Researcher: The target is GX462_01955, a nucleoid-associated protein from Thermotogota, or possibly one domain of it. The site spans a loop, a strand and a helical surface.

Target sequence: MAKKMRSFGGKSLRPSSTSGKPSMQDLMTKINQAGETMQEIEESFAQKSFEITAGGGAIKITMKGDFHISAIELEDGLLEEKEELTDLLSAAFNQAIETVSKEKDAELEQLKTQLGIGGLGI

Starting sequence of the 65-residue minibinder: SSDEEKLKEVKEIIEIMKKDKDFKGLGESLELIAKIMKEVEGDIEVLLENTLKNYKFYLKYELNQ

The predicted pose of the binder on its target:
Amino acid sequence: MAKKMRSFGGKSLRPSSTSGKPSMQDLMTKINQAGETMQEIEESFAQKSFEITAGGGAIKITMKGDFHISAIELEDGLLEEKEELTDLLSAAFNQAIETVSKEKDAELEQLKTQLGIGGLGI
Amino acid sequence: SSDEEKLKEVKEIIEIMKKDKDFKGLGESLELIAKIMKEVEGDIEVLLENTLKNYKFYLKYELNQ
């Protein structure tokens, strides 16, 4: 009885079995919950819509979080100016990809930071 | 022709992206952009440059994963 480390004794006689107390099971539960939360964010993000404009509003692209385009709106007369249309469409599309990508990465990084797994483990 | 070769390269890149489930949406969007540019007789070189830029984005993502 010399060791109050016997505080181990009571609990160390229950090795990390299926008793539901081991820290390994607690760790796996946290990992599973983080994975489920990230998946929920990715699925929810895929449904979000983003509106991107170029040319002072001459073109508007509505893009979903999974990069699918749901709408393209053109100012009257733009169809008559093929070079301007081509340049603006390309610029708006690239801006849309960049915006959606940055917003998704920011949401996931913010969650990882809140869970304590962001830049610390990556 | 040069435009035909550029359009062929664009289509090949789009098909690569559409087979990747994480980039299928991007591939479909590039396909829509390509169709619009063809219908309005837009500059195919601009289309190719845009497609290559998005292909570089795709490859960077794949190589870093």
């Amino acid at each position: 009885m010399a060791k109050k480390m016997r505080s181990f004794g009571g609990k160390s006689l229950r090795p990390s079995s299926t008793s539901g107390k081991p820290s390994m099971q607690d760790l796996m539960t946290k990992i599973n919950q983080a994975g489920e939360t990230m998946q929920e964010i990715e699925e929810s993000f895929a449904q979000k819509s983003f509106e991107i404009t170029a040319g002072g509003g001459a073109i508007k692209i509505t893009m979903k979080g999974d990069f699918h385009i749901s709408a393209i709106e053109l100012e009257d007369g733009l169809l008559e100016e093929k070079e301007e249309l081509t340049d603006l469409l390309s610029a708006a599309f690239n801006q849309a990809i960049e915006t959606v990508s940055k917003e998704k990465d920011a949401e996931l990084e913010q969650l990882k930071t809140q869970l304590g797994i962001g830049g610390l483990g990556i | 022709s040069s435009d035909e070769e550029k359009l062929k390269e664009v289509k090949e890149i789009i098909e690569i992206m559409k087979k990747d489930k994480d980039f299928k949406g991007l591939g479909e969007s590039l396909e829509l952009i390509a169709k619009i540019m063809k219908e309005v007789e837009g500059d195919i070189e601009v289309l190719l440059e845009n497609t290559l830029k998005n292909y570089k984005f795709y490859l960077k993502y794949e190589l870093n994963q």

How do they meet?

Modeller: All structures and effects here are computed, and none has been checked by experiment. The binder's second helix lies along target F67, I69, I72, L89 and F93. Its third helix follows target T86, S90, N94 and I97.

Researcher: Take G25S+S29F. Binder G25 grazes target D66, F67 and H68, while S29 hydrogen-bonds to the backbone of target F67 and I69 and rests against I69 and F93.

Modeller: Predicted affinity falls sharply from the starting design, our incumbent, and no reliable pose emerges. Phenylalanine cannot make serine's side-chain hydrogen bonds and may crowd the loop, though G25S could contribute.

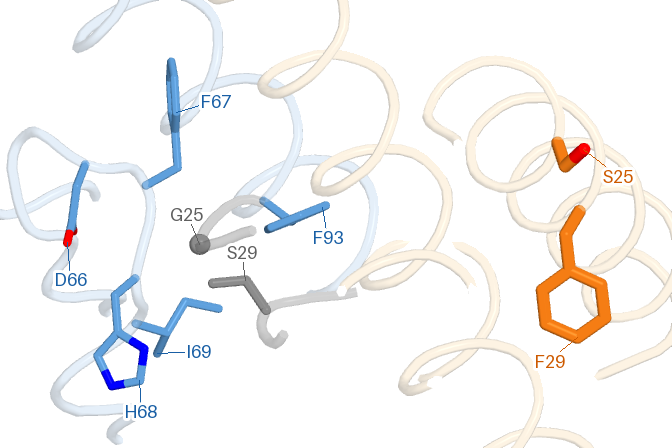
S29F+G25S overlaid on the earlier pose near D66, F67, H68, I69 and F93, with old side chains gray, new ones orange and target residues blue. In every panel, a dashed line is a polar contact in that particular model; a bond that most other predictions lack is treated as absent in the text.

Researcher: What about I33R+F57Y? I33 nestles against target I69, L89 and F93, and F57 against target I97 and S101.

Modeller: The mutant is expected to be a much weaker binder, with its placement uncertain. Burying arginine's charge in a hydrophobic patch is a plausible cause, but the tyrosine's effect is not separated.

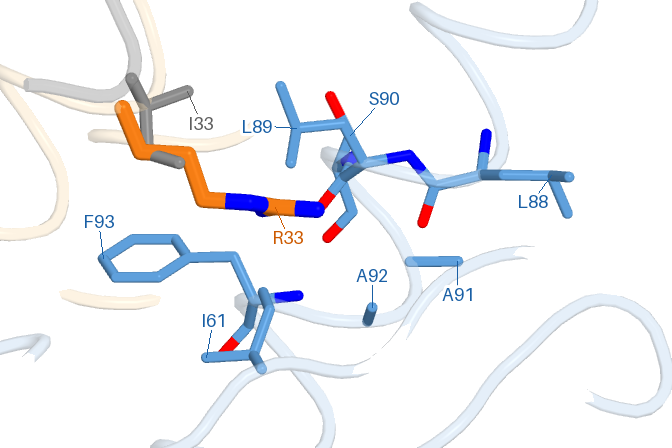
I33R overlaid on the earlier pose near target L89, S90 and F93.

Researcher: I33L+N54H changes that isoleucine again, along with an asparagine that hydrogen-bonds to target N94.

Modeller: The modelled interface deteriorates badly. H54 keeps the bond and reaches target I97, but L33 holds L89 and F93 without I69. Binder M37, N50 and F57 lose packing too, so altered shape at either position may disturb the wider fit.

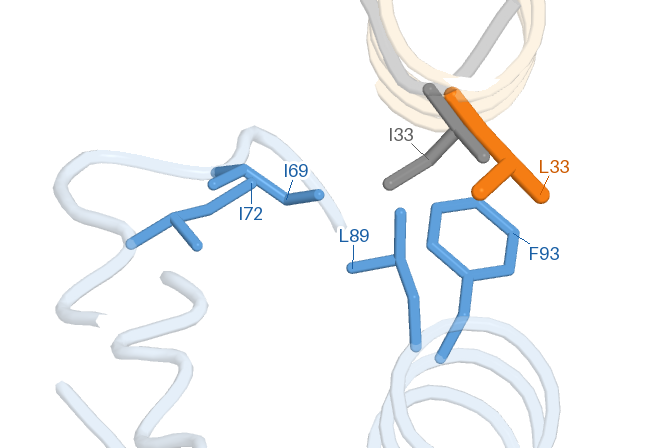
I33L with target I69, I72, L89 and F93.

Researcher: And L26M+I33D? L26 sits against target F67 and I97, and I33 in its hydrophobic patch.

Modeller: The modelled interaction gets far weaker, and the binder cannot be placed with confidence. Burying aspartate probably costs more than exchanging leucine for methionine, although neither appears alone.

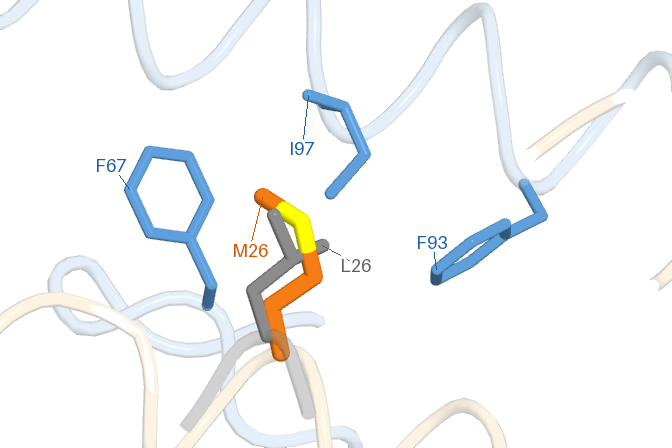
L26M overlaid on the earlier pose near target F67, F93 and I97.

Researcher: In E28D+F57R, the glutamate only brushes target H68, and the phenylalanine covers target I97 and S101.

Modeller: Predicted affinity rises, making this the incumbent. D28 hydrogen-bonds to H68 and lies against it, while R57 only skims I97 and S101. Binder N50 shifts its packing from target S90 to F93. The shorter acid may suit the histidine better, but the credit belongs to the pair.

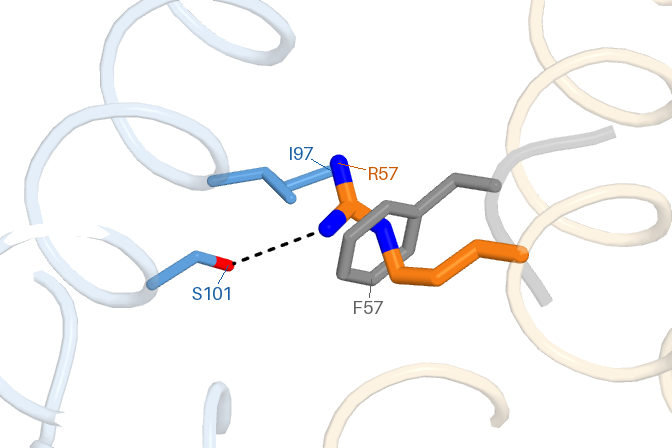
F57R with target I97 and S101.

Researcher: What does L26Q do, given the leucine's contact with target F67 and I97?

Modeller: It is expected to make a far weaker binder, with no dependable pose. This lone change suggests that a polar amide is a poor substitute between those nonpolar side chains.

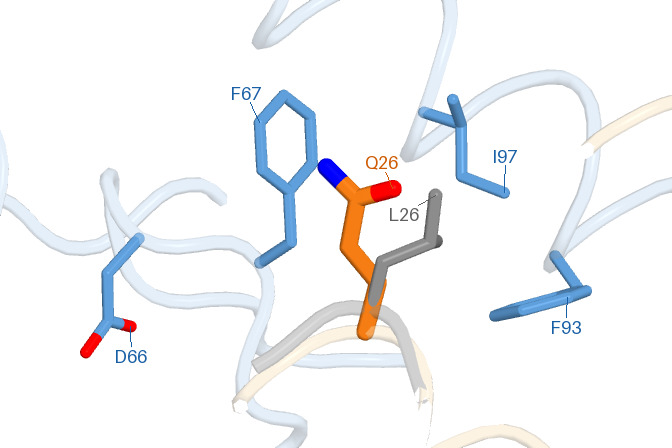
L26Q overlaid on the earlier pose near target D66, F67, F93 and I97.

Researcher: I36V shortens a side chain that leans on target L89.

Modeller: The modelled interaction gets weaker. V36 still meets L89, while binder N50 trades packing on target F93 for a hydrogen bond to S90. With one carbon fewer, valine probably fills the space less well.

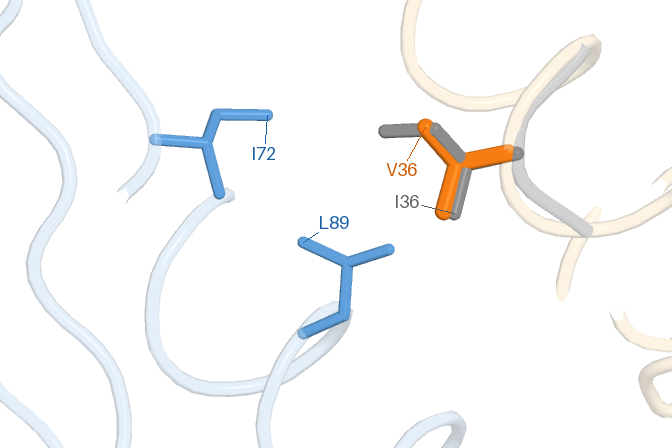
I36V with target I72 and L89.

Researcher: How about L30V+G42L? L30 contacts target F93, and G42, in a binder loop, hardly reaches target T86.

Modeller: Predicted affinity falls steeply. V30 retains F93, and L42 finds no lasting partner. Binder V40 loses target L85, and N50 loses F93 and its bond to N94. A smaller side chain at 30 or a stiffer loop could be shifting the helices.

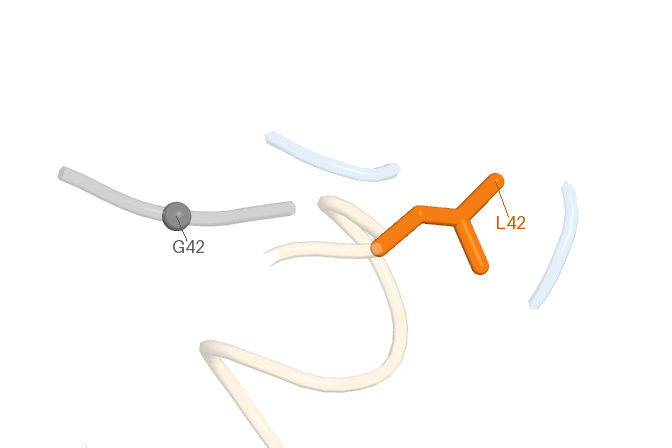
G42L, with the old binder overlaid on the new pose and no target residue near enough to draw.

Researcher: S29Y+V40D replaces the serine bonded to the target's loop backbone and a valine resting on target L85.

Modeller: The modelled interface deteriorates severely, leaving the pose in doubt. Either could be responsible: tyrosine is probably too bulky for serine's niche, and aspartate would put a charge beside leucine.

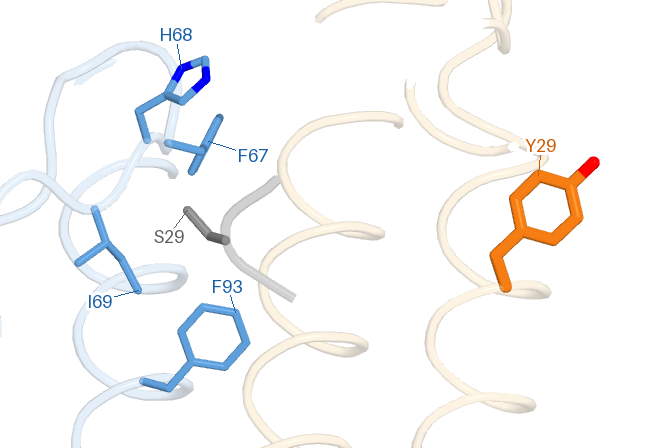
S29Y overlaid on the earlier pose near target F67, H68, I69 and F93.

Researcher: Consider L30I+D43S. L30 meets target F93, while D43 just grazes target T86.

Modeller: This mutant is expected to be a weaker binder. Both positions keep those contacts, and binder L47 gains F93. However, V46 loses target T86, and N50 loses F93 and N94. Branching near the backbone at 30 may nudge the third helix, as could the loop change.

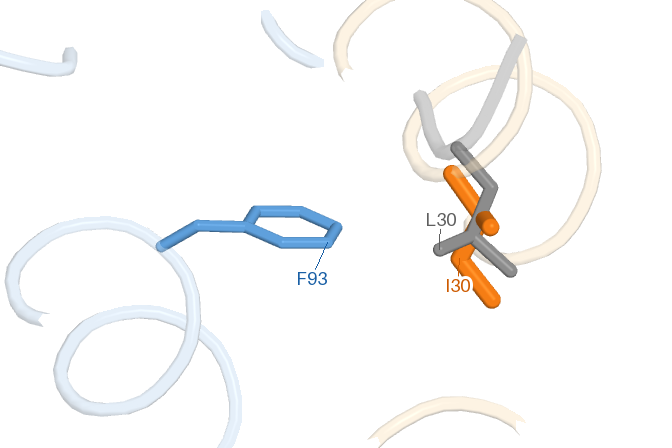
L30I with target F93.

Researcher: What of L26G+E41K? L26 touches target F67 and I97, and E41 forms a salt bridge with target K82.

Modeller: The modelled interaction gets much weaker, and no pose is trustworthy. Glycine removes a hydrophobic side chain and can loosen a helix, while lysine would face a like charge. Their shares are unknown.

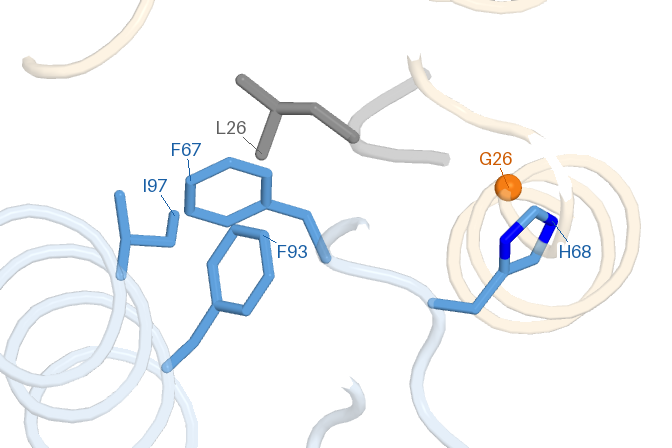
L26G overlaid on the earlier pose near target F67, H68, F93 and I97.

Researcher: M37S alters the methionine lying across target T86 and L89.

Modeller: Predicted affinity falls a long way, without a convincing pose. Serine is short and polar, so it probably leaves that surface uncovered.

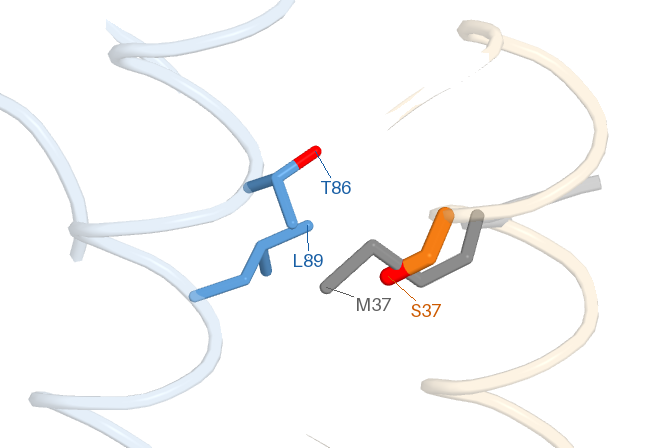
M37S with target T86 and L89.

Researcher: And G25Y+L26E? The glycine skims target D66, F67 and H68, and the leucine presses on F67 and I97.

Modeller: A much weaker binder is expected, and its position is unresolved. Glutamate would bring charge into a nonpolar contact, and tyrosine may crowd the loop.

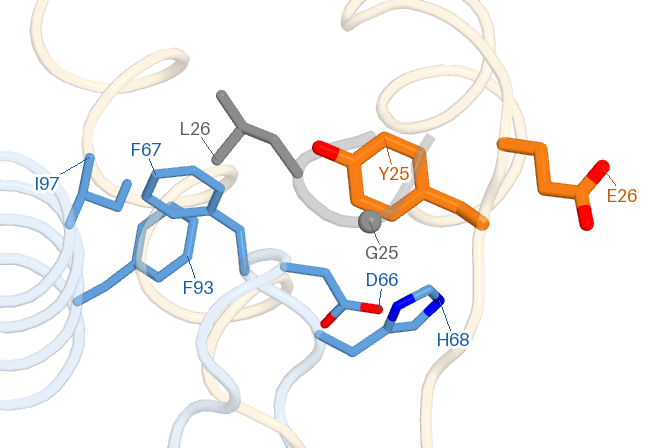
L26E+G25Y overlaid on the earlier pose near target D66, F67, H68, F93 and I97.

Researcher: N50L replaces an asparagine that lies against target F93 and hydrogen-bonds to N94.

Modeller: The modelled interface improves, and this becomes the incumbent. L50 rests on target S90 and F93. Binder L26 moves from F67 to F93, K53 settles against N94, and E41 loses its salt bridge. Covering the aromatic ring with leucine seems to outweigh the lost polar contacts.

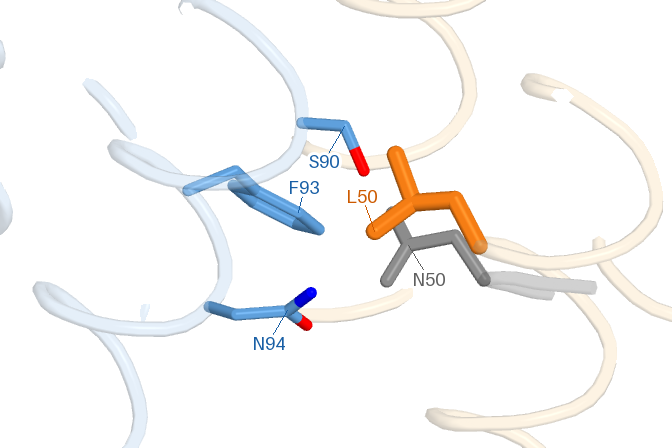
N50L with target S90, F93 and N94.

Researcher: Then V46F+L50A, where V46 touches target T86, and L50 target S90 and F93?

Modeller: The modelled interaction gets considerably weaker. F46 meets S90 instead, and A50 has no consistent contact. Binder L26 returns to F67, both it and S29 leave F93, and K53 leaves N94. Alanine is probably too short, and the larger residue at 46 may add strain.

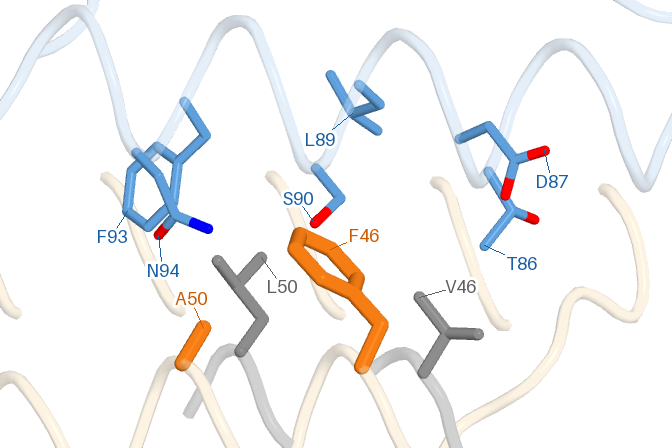
V46F+L50A with target T86, D87, L89, S90, F93 and N94.

Researcher: How does L26I+K53R fare? L26 now contacts target F93 and I97, and K53 target N94.

Modeller: It is expected to be a stronger binder and takes over as incumbent. I26 lies against F67 and I97, and R53 stays on N94. Isoleucine keeps the hydrophobic bulk and may fit more snugly, though arginine could supply the gain.

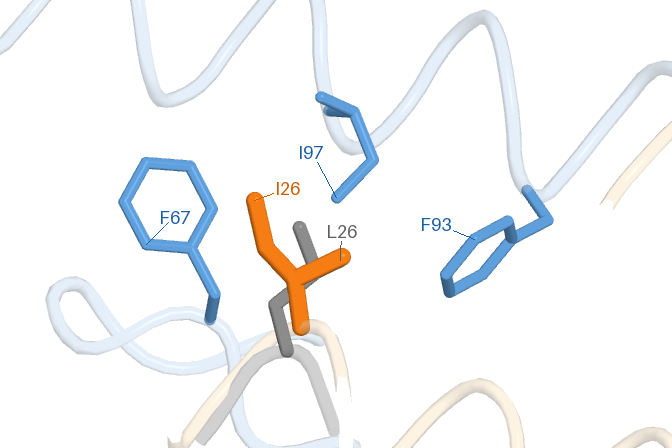
L26I with target F67, F93 and I97.

Researcher: Take G25S+N54L. G25 brushes target D66, F67 and H68, and N54 now only skims target F93, N94 and I97.

Modeller: Predicted affinity falls markedly. S25 hydrogen-bonds to the backbone of D66, L54 meets F93, binder M37 reaches target S90, and E41 regains its salt bridge. But D28 loses target H68 altogether. That loss may matter, though the contacts hardly explain so large a drop.

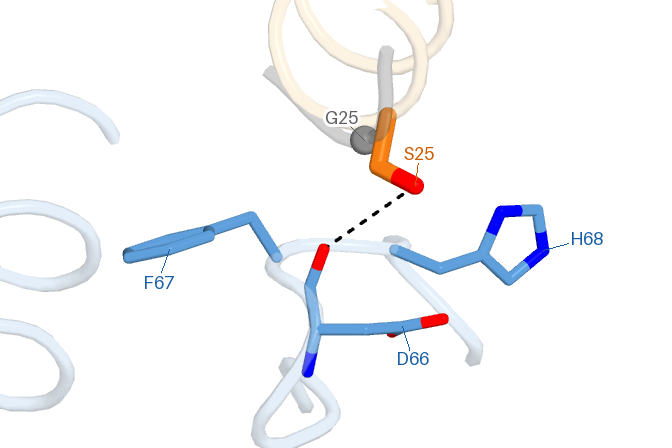
G25S with target D66, F67 and H68.

Researcher: What happens with I26A+L30A? I26 rests on target F67 and I97, and L30 on target F93.

Modeller: The modelled interface deteriorates greatly, despite a restored salt bridge at binder E41. A26 only grazes target D66, F67 and I97, while A30 still touches F93. Two methyl groups probably leave this hydrophobic region underfilled.

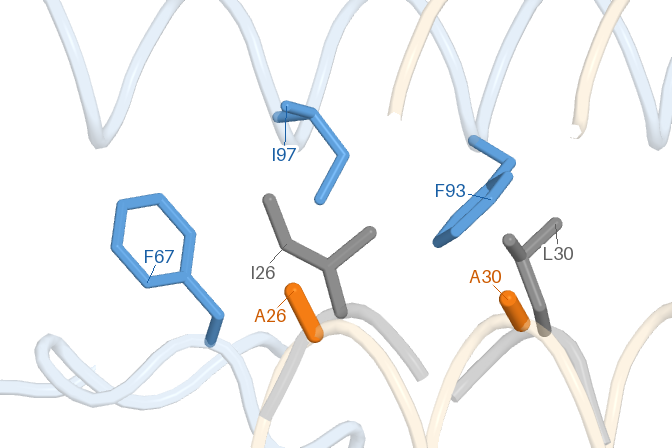
I26A+L30A with target F67, F93 and I97.

Researcher: And E41F+L50I? E41 scarcely reaches target K82, while L50 covers target S90 and F93.

Modeller: The modelled interaction gets far weaker. F41 spreads over target L79, K82 and L85, I50 keeps leucine's partners, and binder V40 loses L85. The ring may displace V40, or isoleucine may fit the helix poorly, but the contacts do not settle it.

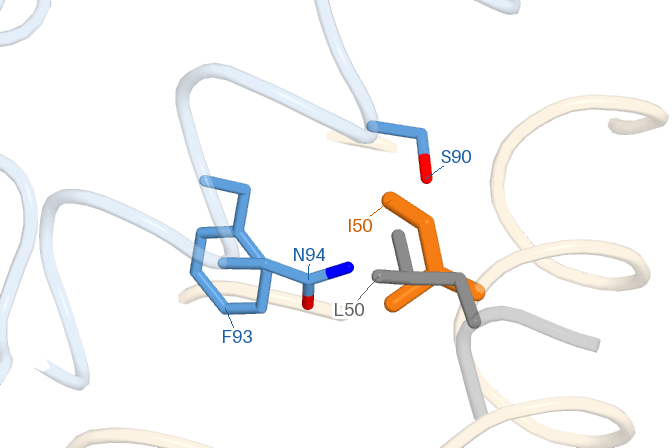
L50I with target S90, F93 and N94.

Researcher: Which design comes out best overall?

Modeller: The one carrying L26I+E28D+N50L+K53R+F57R. It has a confidently modelled interface and is expected to be a much stronger binder than the starting design.

Its sequence is: SSDEEKLKEVKEIIEIMKKDKDFKGIGDSLELIAKIMKEVEGDIEVLLELTLRNYKRYLKYELNQ

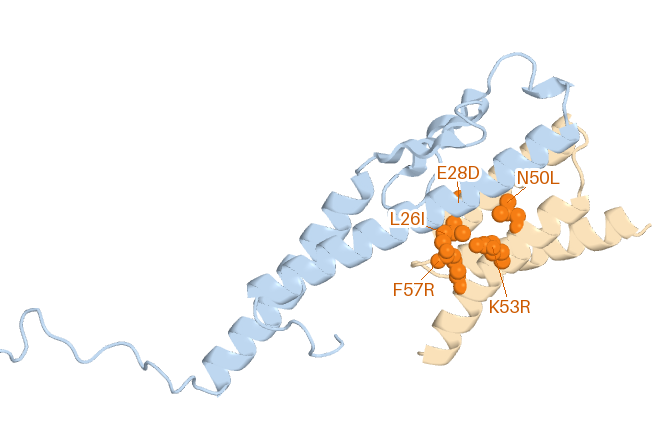
The final complex, with the target pale blue, the binder pale orange and side chains that differ from the start as orange spheres.

Researcher: So what does this target want?

Modeller: The predictions favor substantial, well-shaped hydrophobic side chains over target F67, I69, L89, F93 and I97, supplied by binder I26, L30, I33, I36, M37 and L50. Single mutations give the clearest evidence, supporting hydrophobic residues at 26 and 50 and sufficient length at 36 and 37.

At the target's loop, they favor a small G25, S29 for the backbone hydrogen bonds and D28 for target H68. Binder R53 and R57 are accommodated beside target N94 and I97. These preferences all rest on paired changes, and binder E41's salt bridge appears dispensable.

The predictions argue against charge in the hydrophobic patch, shrinking the side chains that fill it, and aromatic rings at 25 or 29. Even exchanges between leucine and isoleucine call for care.